# A helical minibinder against a LytTR domain

## The starting interface

The starting design was a minibinder of 64 residues, with two helices lying against its target, a LytTR family DNA-binding domain-containing protein from Massilia.

Target sequence: RQLGAAQGATAAAPAPAPAPLQWIRAAQGQDTRLIAIDEVIYFQSNDKYTSIFLPDGESLIRTPLSKLKEQLDPQQFWQIHRGVIVAARHVAGTRTDFRGRLHVRLKGREEQLVVSRNYVDLFRQM

Starting binder: SEEEREDLIDMIPFSINRINRIKKRIKYYKRQGTEEGRRKARFLEEELAILEEVLARRIRRLLA

In silico complex, binder last:
Amino acid sequence: RQLGAAQGATAAAPAPAPAPLQWIRAAQGQDTRLIAIDEVIYFQSNDKYTSIFLPDGESLIRTPLSKLKEQLDPQQFWQIHRGVIVAARHVAGTRTDFRGRLHVRLKGREEQLVVSRNYVDLFRQM
Amino acid sequence: SEEEREDLIDMIPFSINRINRIKKRIKYYKRQGTEEGRRKARFLEEELAILEEVLARRIRRLLA
Repeated sequence: RQLGAAQGATAAAPAPAPAPLQWIRAAQGQDTRLIAIDEVIYFQSNDKYTSIFLPDGESLIRTPLSKLKEQLDPQQFWQIHRGVIVAARHVAGTRTDFRGRLHVRLKGREEQLVVSRNYVDLFRQM
Repeated sequence: SEEEREDLIDMIPFSINRINRIKKRIKYYKRQGTEEGRRKARFLEEELAILEEVLARRIRRLLA
């Protein structure tokens, strides 16, 4: 009989690389909001918390931006500041202000996101 | 460092604007006079406390 062989410890294939995050769970009191990653316009650091900016509002989660970054697809989410990661699909372009600082413009929104000097090379390669 | 200081300065207006928006939302929910409005306001007050501490910490680091 081969039942024991069929149930034996099969050497598992190496674990696949972690898939990028597709959902974020945000507590809202006793409730949980599920935020699809495709909804996110940008993330902003608040020490050990992260603010999530959405078309219909904002959420705050107990995950540091640095840890969240590890779970994001870097082709779809660009870090532009130590404290800011923006969804590439929501970037309308850039603008240089009167002091020479680079800012990201967002599709359909008025706020602009400053690019720290360490991250400007991302936009020079365009 | 100078770069770290610039990054902190960049984030101050953002913190202030976020806090002001939450304060407006808290007022809105409290004025509804309902139990659900009070519950939503209490949740936002918890988030406000977090964001105010973040702002205070950033200011302390700038002044250090």

Helix 1 presented acidic residues to the target's R82, R101 and R117, then M11 and F14 to the area around target Q44, and farther along R18 and R21 to target E58. Helix 2 rested F43, E47, I50, L51 and V54 on a surface that included the target's A27, N46, Y49 and L60.

Every structure here was modelled, and each effect on binding came from a computed assessment of the interface rather than an experiment. All edits were to the binder, and each mutant was built on and compared with the best design so far, which we'll call the reference.

## Helix 2 at target Y49 and L60

We begin with E47→G + I50→R, which was predicted to impair binding severely. Binder E47 had rested on target L60, and I50 on Y49 and L60; the mutant could not be placed reliably. Glycine removes a side chain and loosens helices, while arginine brings charge to a greasy patch, so either could have been responsible.

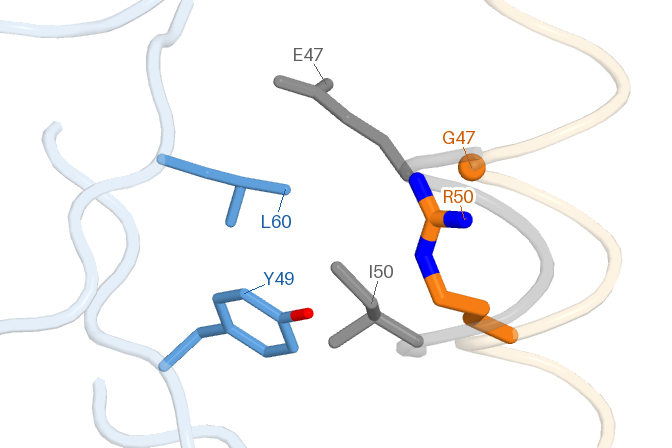
Binder edits E47→G + I50→R beside target Y49 and L60, with old side chains in gray, new ones in orange and target residues in blue. Only one of the repeated predictions is pictured each time, with dashes for its possible hydrogen bonds; the text counts only contacts that most of the models share.

## The polar contacts of helix 1

D10→E also brought a large predicted loss of binding. The aspartate had hydrogen-bonded to target H81, lain against H81 and V114, and formed a salt bridge with R101. Glutamate kept H81 but traded V114 for S116 and lost the bridge, while binder E6 stopped packing against R101. The charge was unchanged, so the extra methylene probably spoiled the geometry.

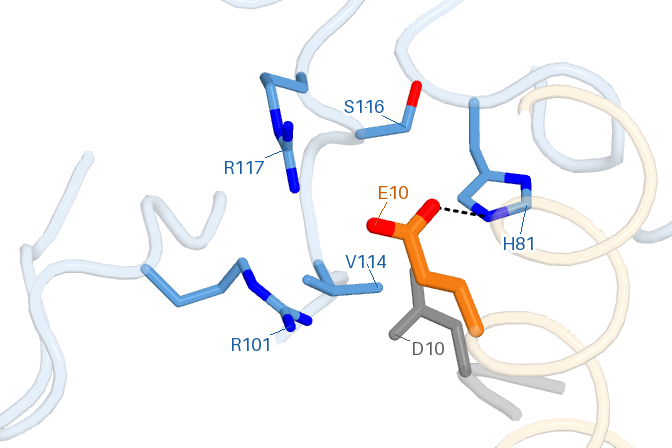
D10→E among target H81, R101, V114 and S116.

For E3→V + D7→R, the prediction was greatly impaired binding. Binder E3 had hydrogen-bonded to target N118, and D7 had contacted H81 and paired with R82. No dependable arrangement emerged for the mutant. Valine cannot make that hydrogen bond, and arginine might repel R82, but the two effects were not separated.

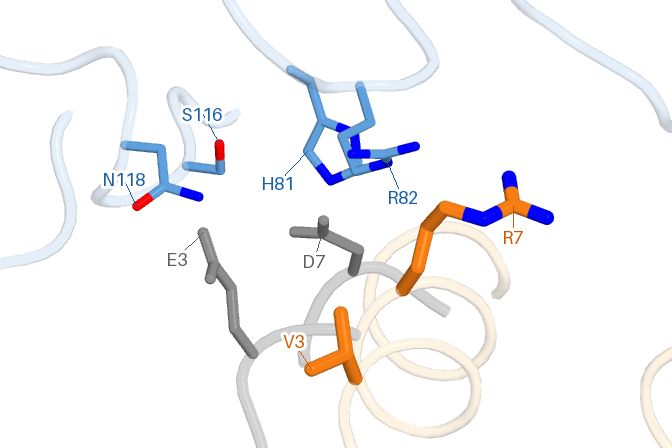
E3→V + D7→R near target H81, R82 and N118.

R21→W was predicted to impair binding. Tryptophan still lay against target E58 but could not replace arginine's salt bridge, and binder E6 lost its packing on target R101. This suggested that charge mattered here beyond simply covering the surface.

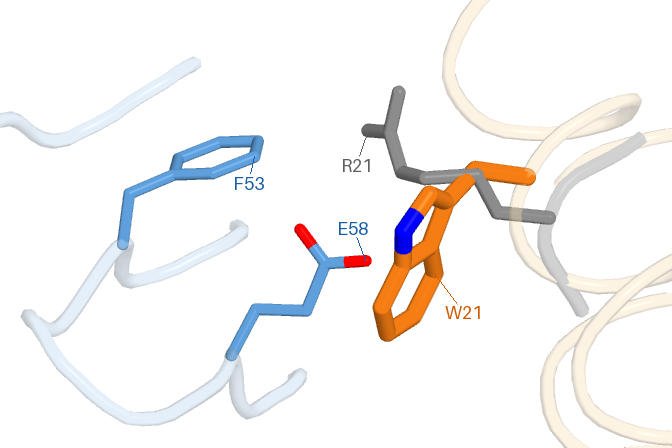
R21→W beside target F53 and E58.

E3→Q + N20→A was predicted to improve binding and became the reference. Where glutamate had hydrogen-bonded to target N118, glutamine leaned on N118 and bonded to S116, as did binder D7. An amide can both donate and accept hydrogen bonds, which may suit this polar loop. Position 20 had no lasting target contact either way, but alanine favors helices and may have contributed.

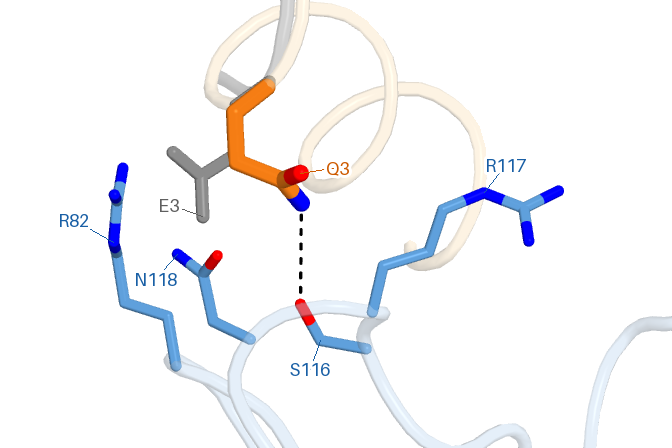
E3→Q near target S116, R117 and N118.

With Q3→R + R21→F, predicted binding fell sharply. Arginine at position 3 lost the bond to target S116 and only grazed N118; binder D7 also let go of S116, while settling against R82. Phenylalanine touched target E58 without a salt bridge, echoing the tryptophan, though its share of the damage was unknown.

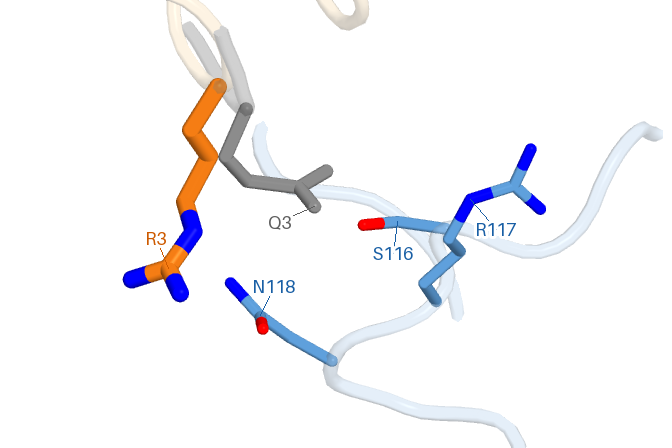
Q3→R beside target S116, R117 and N118.

## Helix 2 along the target's strands

The model predicted that L51→Y would improve binding, and this edit was carried forward. Tyrosine preserved leucine's packing on target N46 and L60 and added a hydrogen bond to the target's S51. A ring with a polar tip seemed to suit this mixed surface, even though binder D7 lost its salt bridge to target R82.

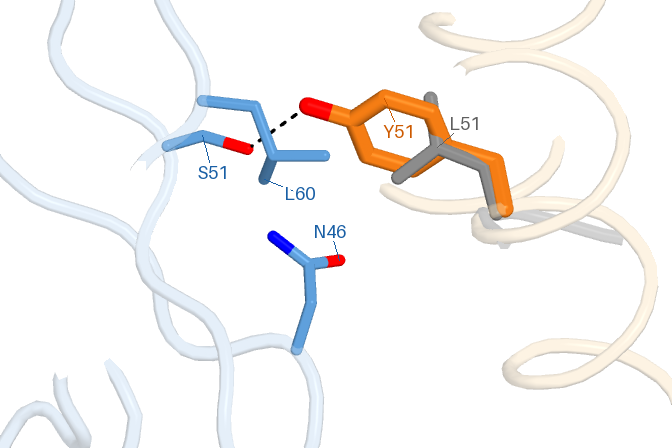
Binder edit L51→Y with target N46, S51 and L60.

Next door, I50→M was predicted to impair binding strongly. Both side chains lay against target Y49 and L60, so the contacts did not explain the result. Perhaps branched isoleucine fitted more snugly than flexible methionine.

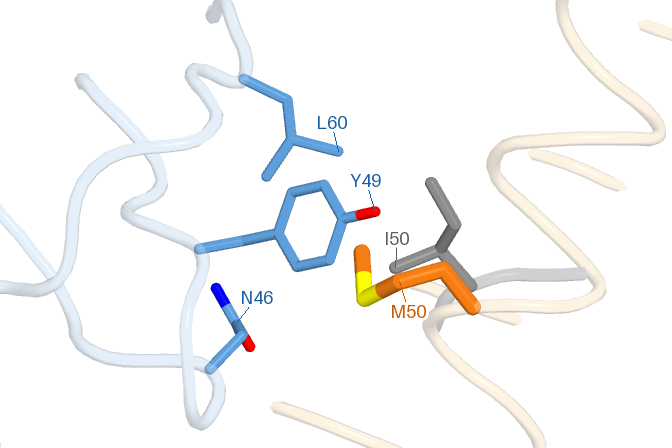
I50→M against target N46, Y49 and L60.

F43→L left predicted binding about the same, so the reference stayed. Leucine retained target Q28 and G29 but no longer reached A27. Apparently this position did not need an aromatic ring.

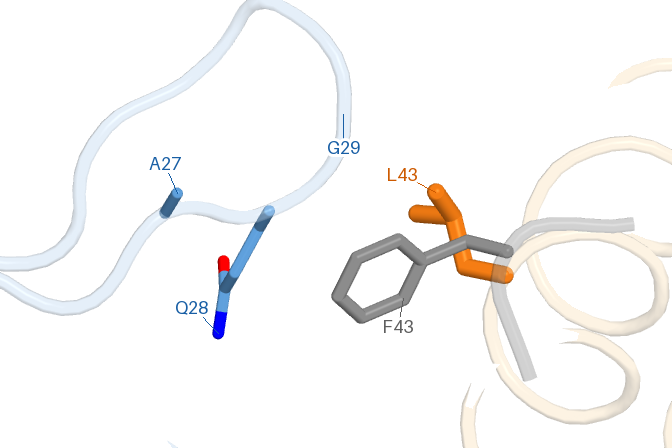
F43→L beside target A27, Q28 and G29.

E47→R came with a heavy predicted impairment. Glutamate had simply rested on target L60. Arginine kept that contact, reached S59 and hydrogen-bonded to the backbone of target E58. Elsewhere, binder R18 gained bonds to target Q44 and N46, while binder V54 left target D47. The contacts offered no clear cause, and they remind us that added hydrogen bonds need not help.

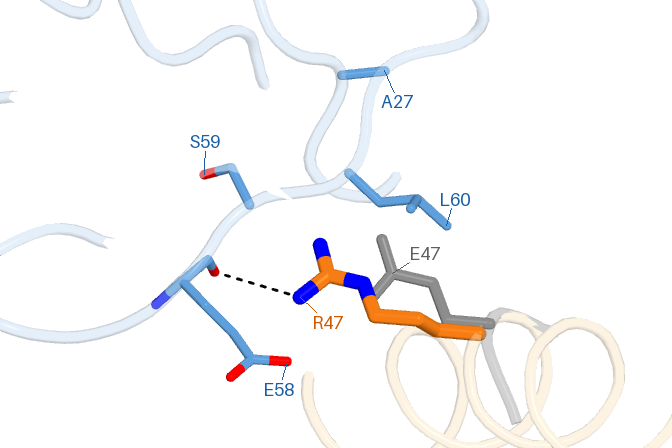
Binder edit E47→R near target E58, S59 and L60.

At the same position, E47→Y was predicted to impair binding, though less severely. Tyrosine lay against target S59 and L60 and bonded to the L60 backbone, and binder D7 regained its bridge to R82. However, binder Y51 lost L60, R21 lost its bridge to E58, and E6 lost its packing on R101. Both larger replacements at 47 may have disturbed how the helices sat.

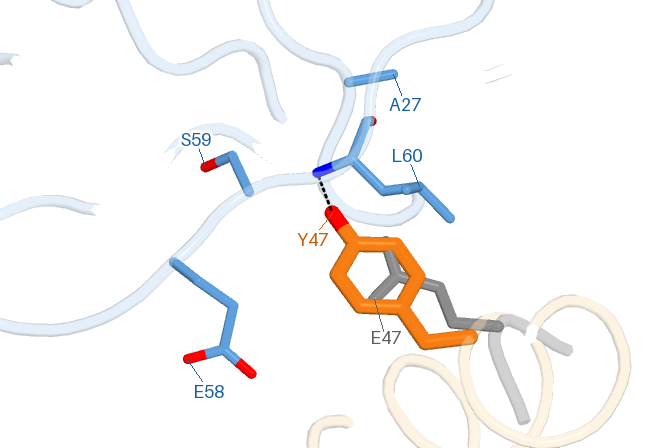
Binder edit E47→Y near target E58, S59 and L60.

## The target's arginines and nonpolar patches

E6→L + I50→A was predicted to impair binding substantially. Binder E6 had formed salt bridges with target R101 and R117, and I50 had covered Y49 and L60. The mutant had no trustworthy placement. Losing either the charge or the nonpolar bulk could have accounted for that.

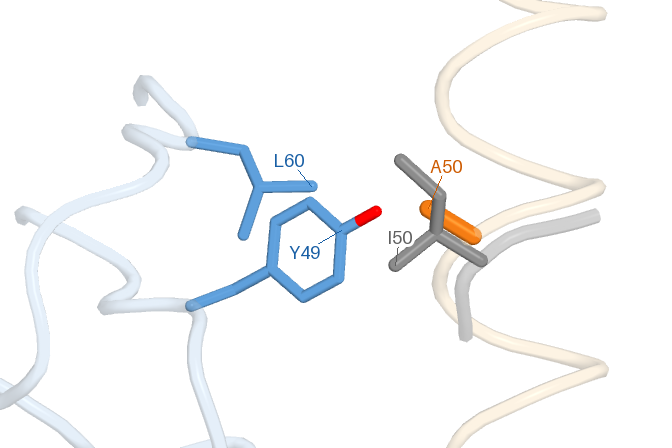
I50→A beside target Y49 and L60.

E4→Q made no appreciable difference to predicted binding and was not kept. Both side chains merely brushed target R82, so the charge probably contributed little in this reference.

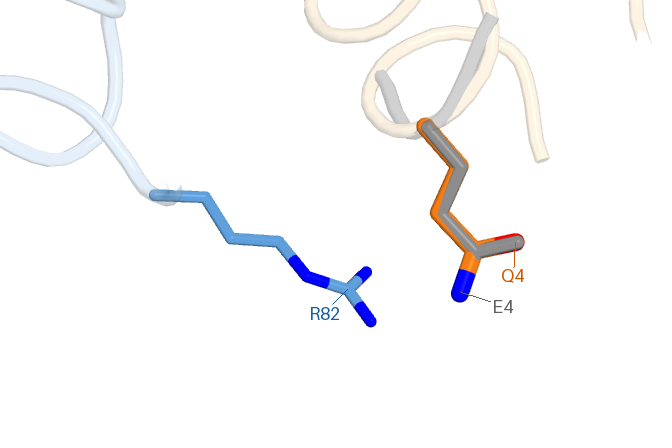
E4→Q near target R82.

Predicted binding improved with F14→M, giving us a new reference. Methionine held on to target Q44 and V84 but gave up phenylalanine's contact with L113. Binder M11 lost Q44 and G83, and D7 exchanged its bond to S116 for packing on R82. These changes did not readily explain the gain, though a flexible side chain may have settled more comfortably than a rigid ring.

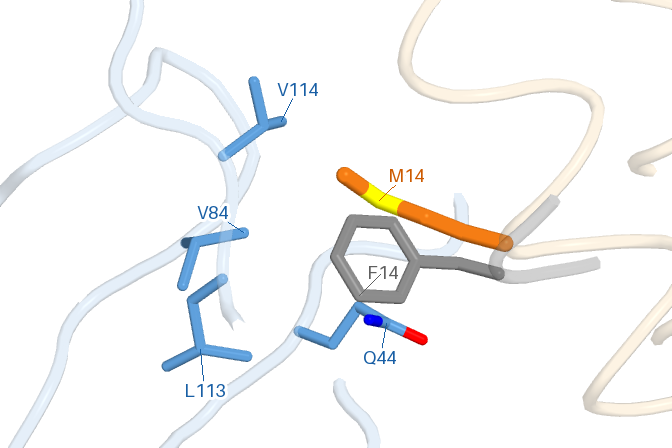
F14→M among target Q44, V84, L113 and V114.

I50→T was predicted to impair binding. Threonine still touched target Y49 but lost L60. It is branched like isoleucine, yet smaller and more polar. Since methionine had fared even worse, shape seemed to matter here as well as greasiness.

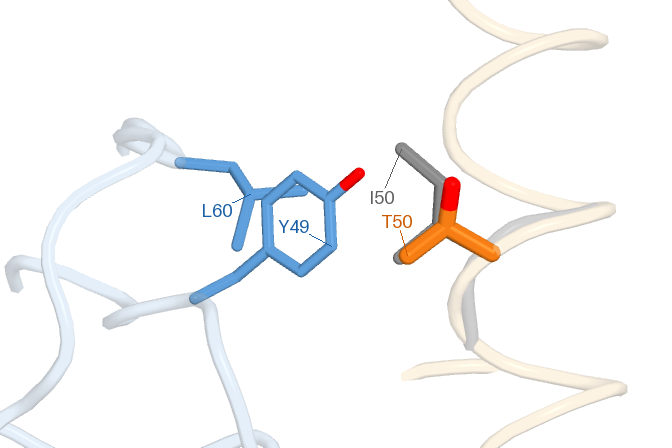
I50→T beside target Y49 and L60.

A steep drop in predicted binding followed Q3→Y + V54→I. Tyrosine lay against target R117, abandoning glutamine's contacts with S116 and N118, although binder D7 recovered its bond to S116. Isoleucine kept valine's partners, target N46 and D47, while binder F43 lost A27. Position 3 changed more visibly, but crowding at 54 could not be excluded.

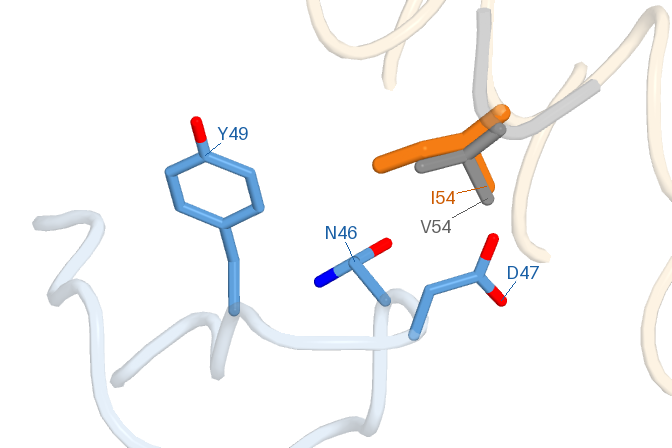
V54→I against target N46, D47 and Y49.

## Helix 1 at target H81 and R82

M11→E + I22→T was predicted to improve binding, and both edits entered the reference. Glutamate maintained methionine's contact with target H81 and added a salt bridge to R82. Neither residue at position 22 held a consistent target contact. The new charge pair was the likelier explanation, although it was never tested alone.

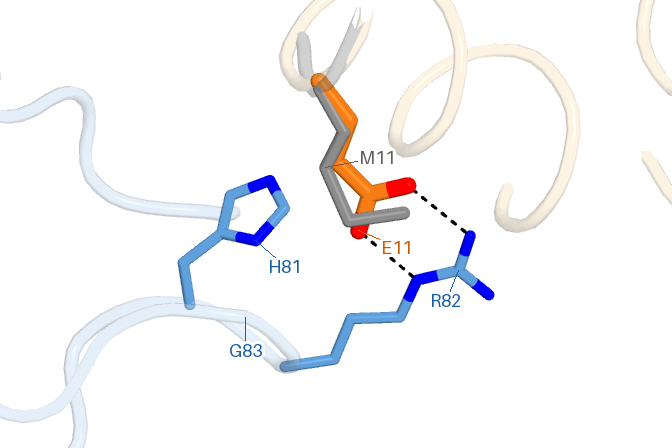
M11→E beside target H81, R82 and G83.

With D7→S, predicted binding was essentially unchanged, and the reference stood. Serine still touched target R82 but lost the salt bridge and the contact with H81, while binder Q3 lost its bond to S116. Binder E11, also paired with R82, may have made the aspartate dispensable.

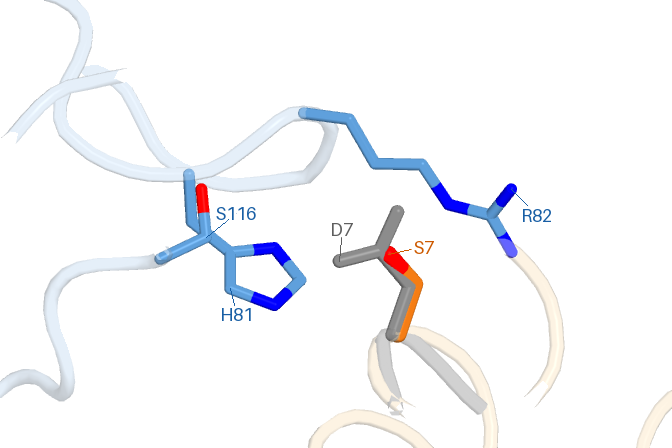
D7→S near target H81, R82 and S116.

## The whole interface

The best design carried E3→Q + M11→E + F14→M + N20→A + I22→T + L51→Y. It was predicted to bind far better than the start, with a confidently modelled interface.

Final binder: SEQEREDLIDEIPMSINRIARTKKRIKYYKRQGTEEGRRKARFLEEELAIYEEVLARRIRRLLA

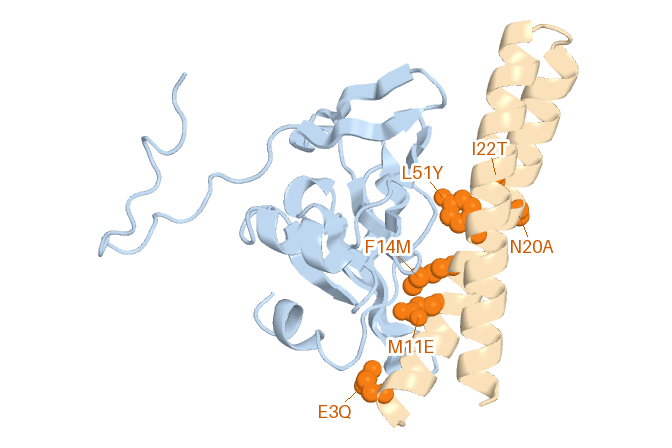
The final complex, with the target in pale blue, the binder in pale orange and side chains that differ from the start as orange spheres.

So what did this target want? On helix 1, the predictions favored acids facing the target's arginines: binder E6 at R117, the short D10 at R101 and H81, and E11 at R82. Beside these they favored glutamine at 3 for target S116 and N118, and methionine at 14 over Q44 and V84. Farther along, positive charge suited target E58, supplied by binder R18, R21 and R25.

On helix 2, they favored glutamate at 47 and isoleucine at 50 over target L60, with the isoleucine also covering Y49. Tyrosine at 51 combined packing with a hydrogen bond to target S51. Positions 4, 7 and 43 tolerated glutamine, serine and leucine, respectively.

The predictions argued against lengthening binder D10, putting an aromatic ring in place of R21, enlarging E47, or exchanging I50 for any residue tried. More tentatively, because these came in paired edits, they disfavored valine or bulky residues at 3, leucine at 6, arginine at 7 and isoleucine at 54.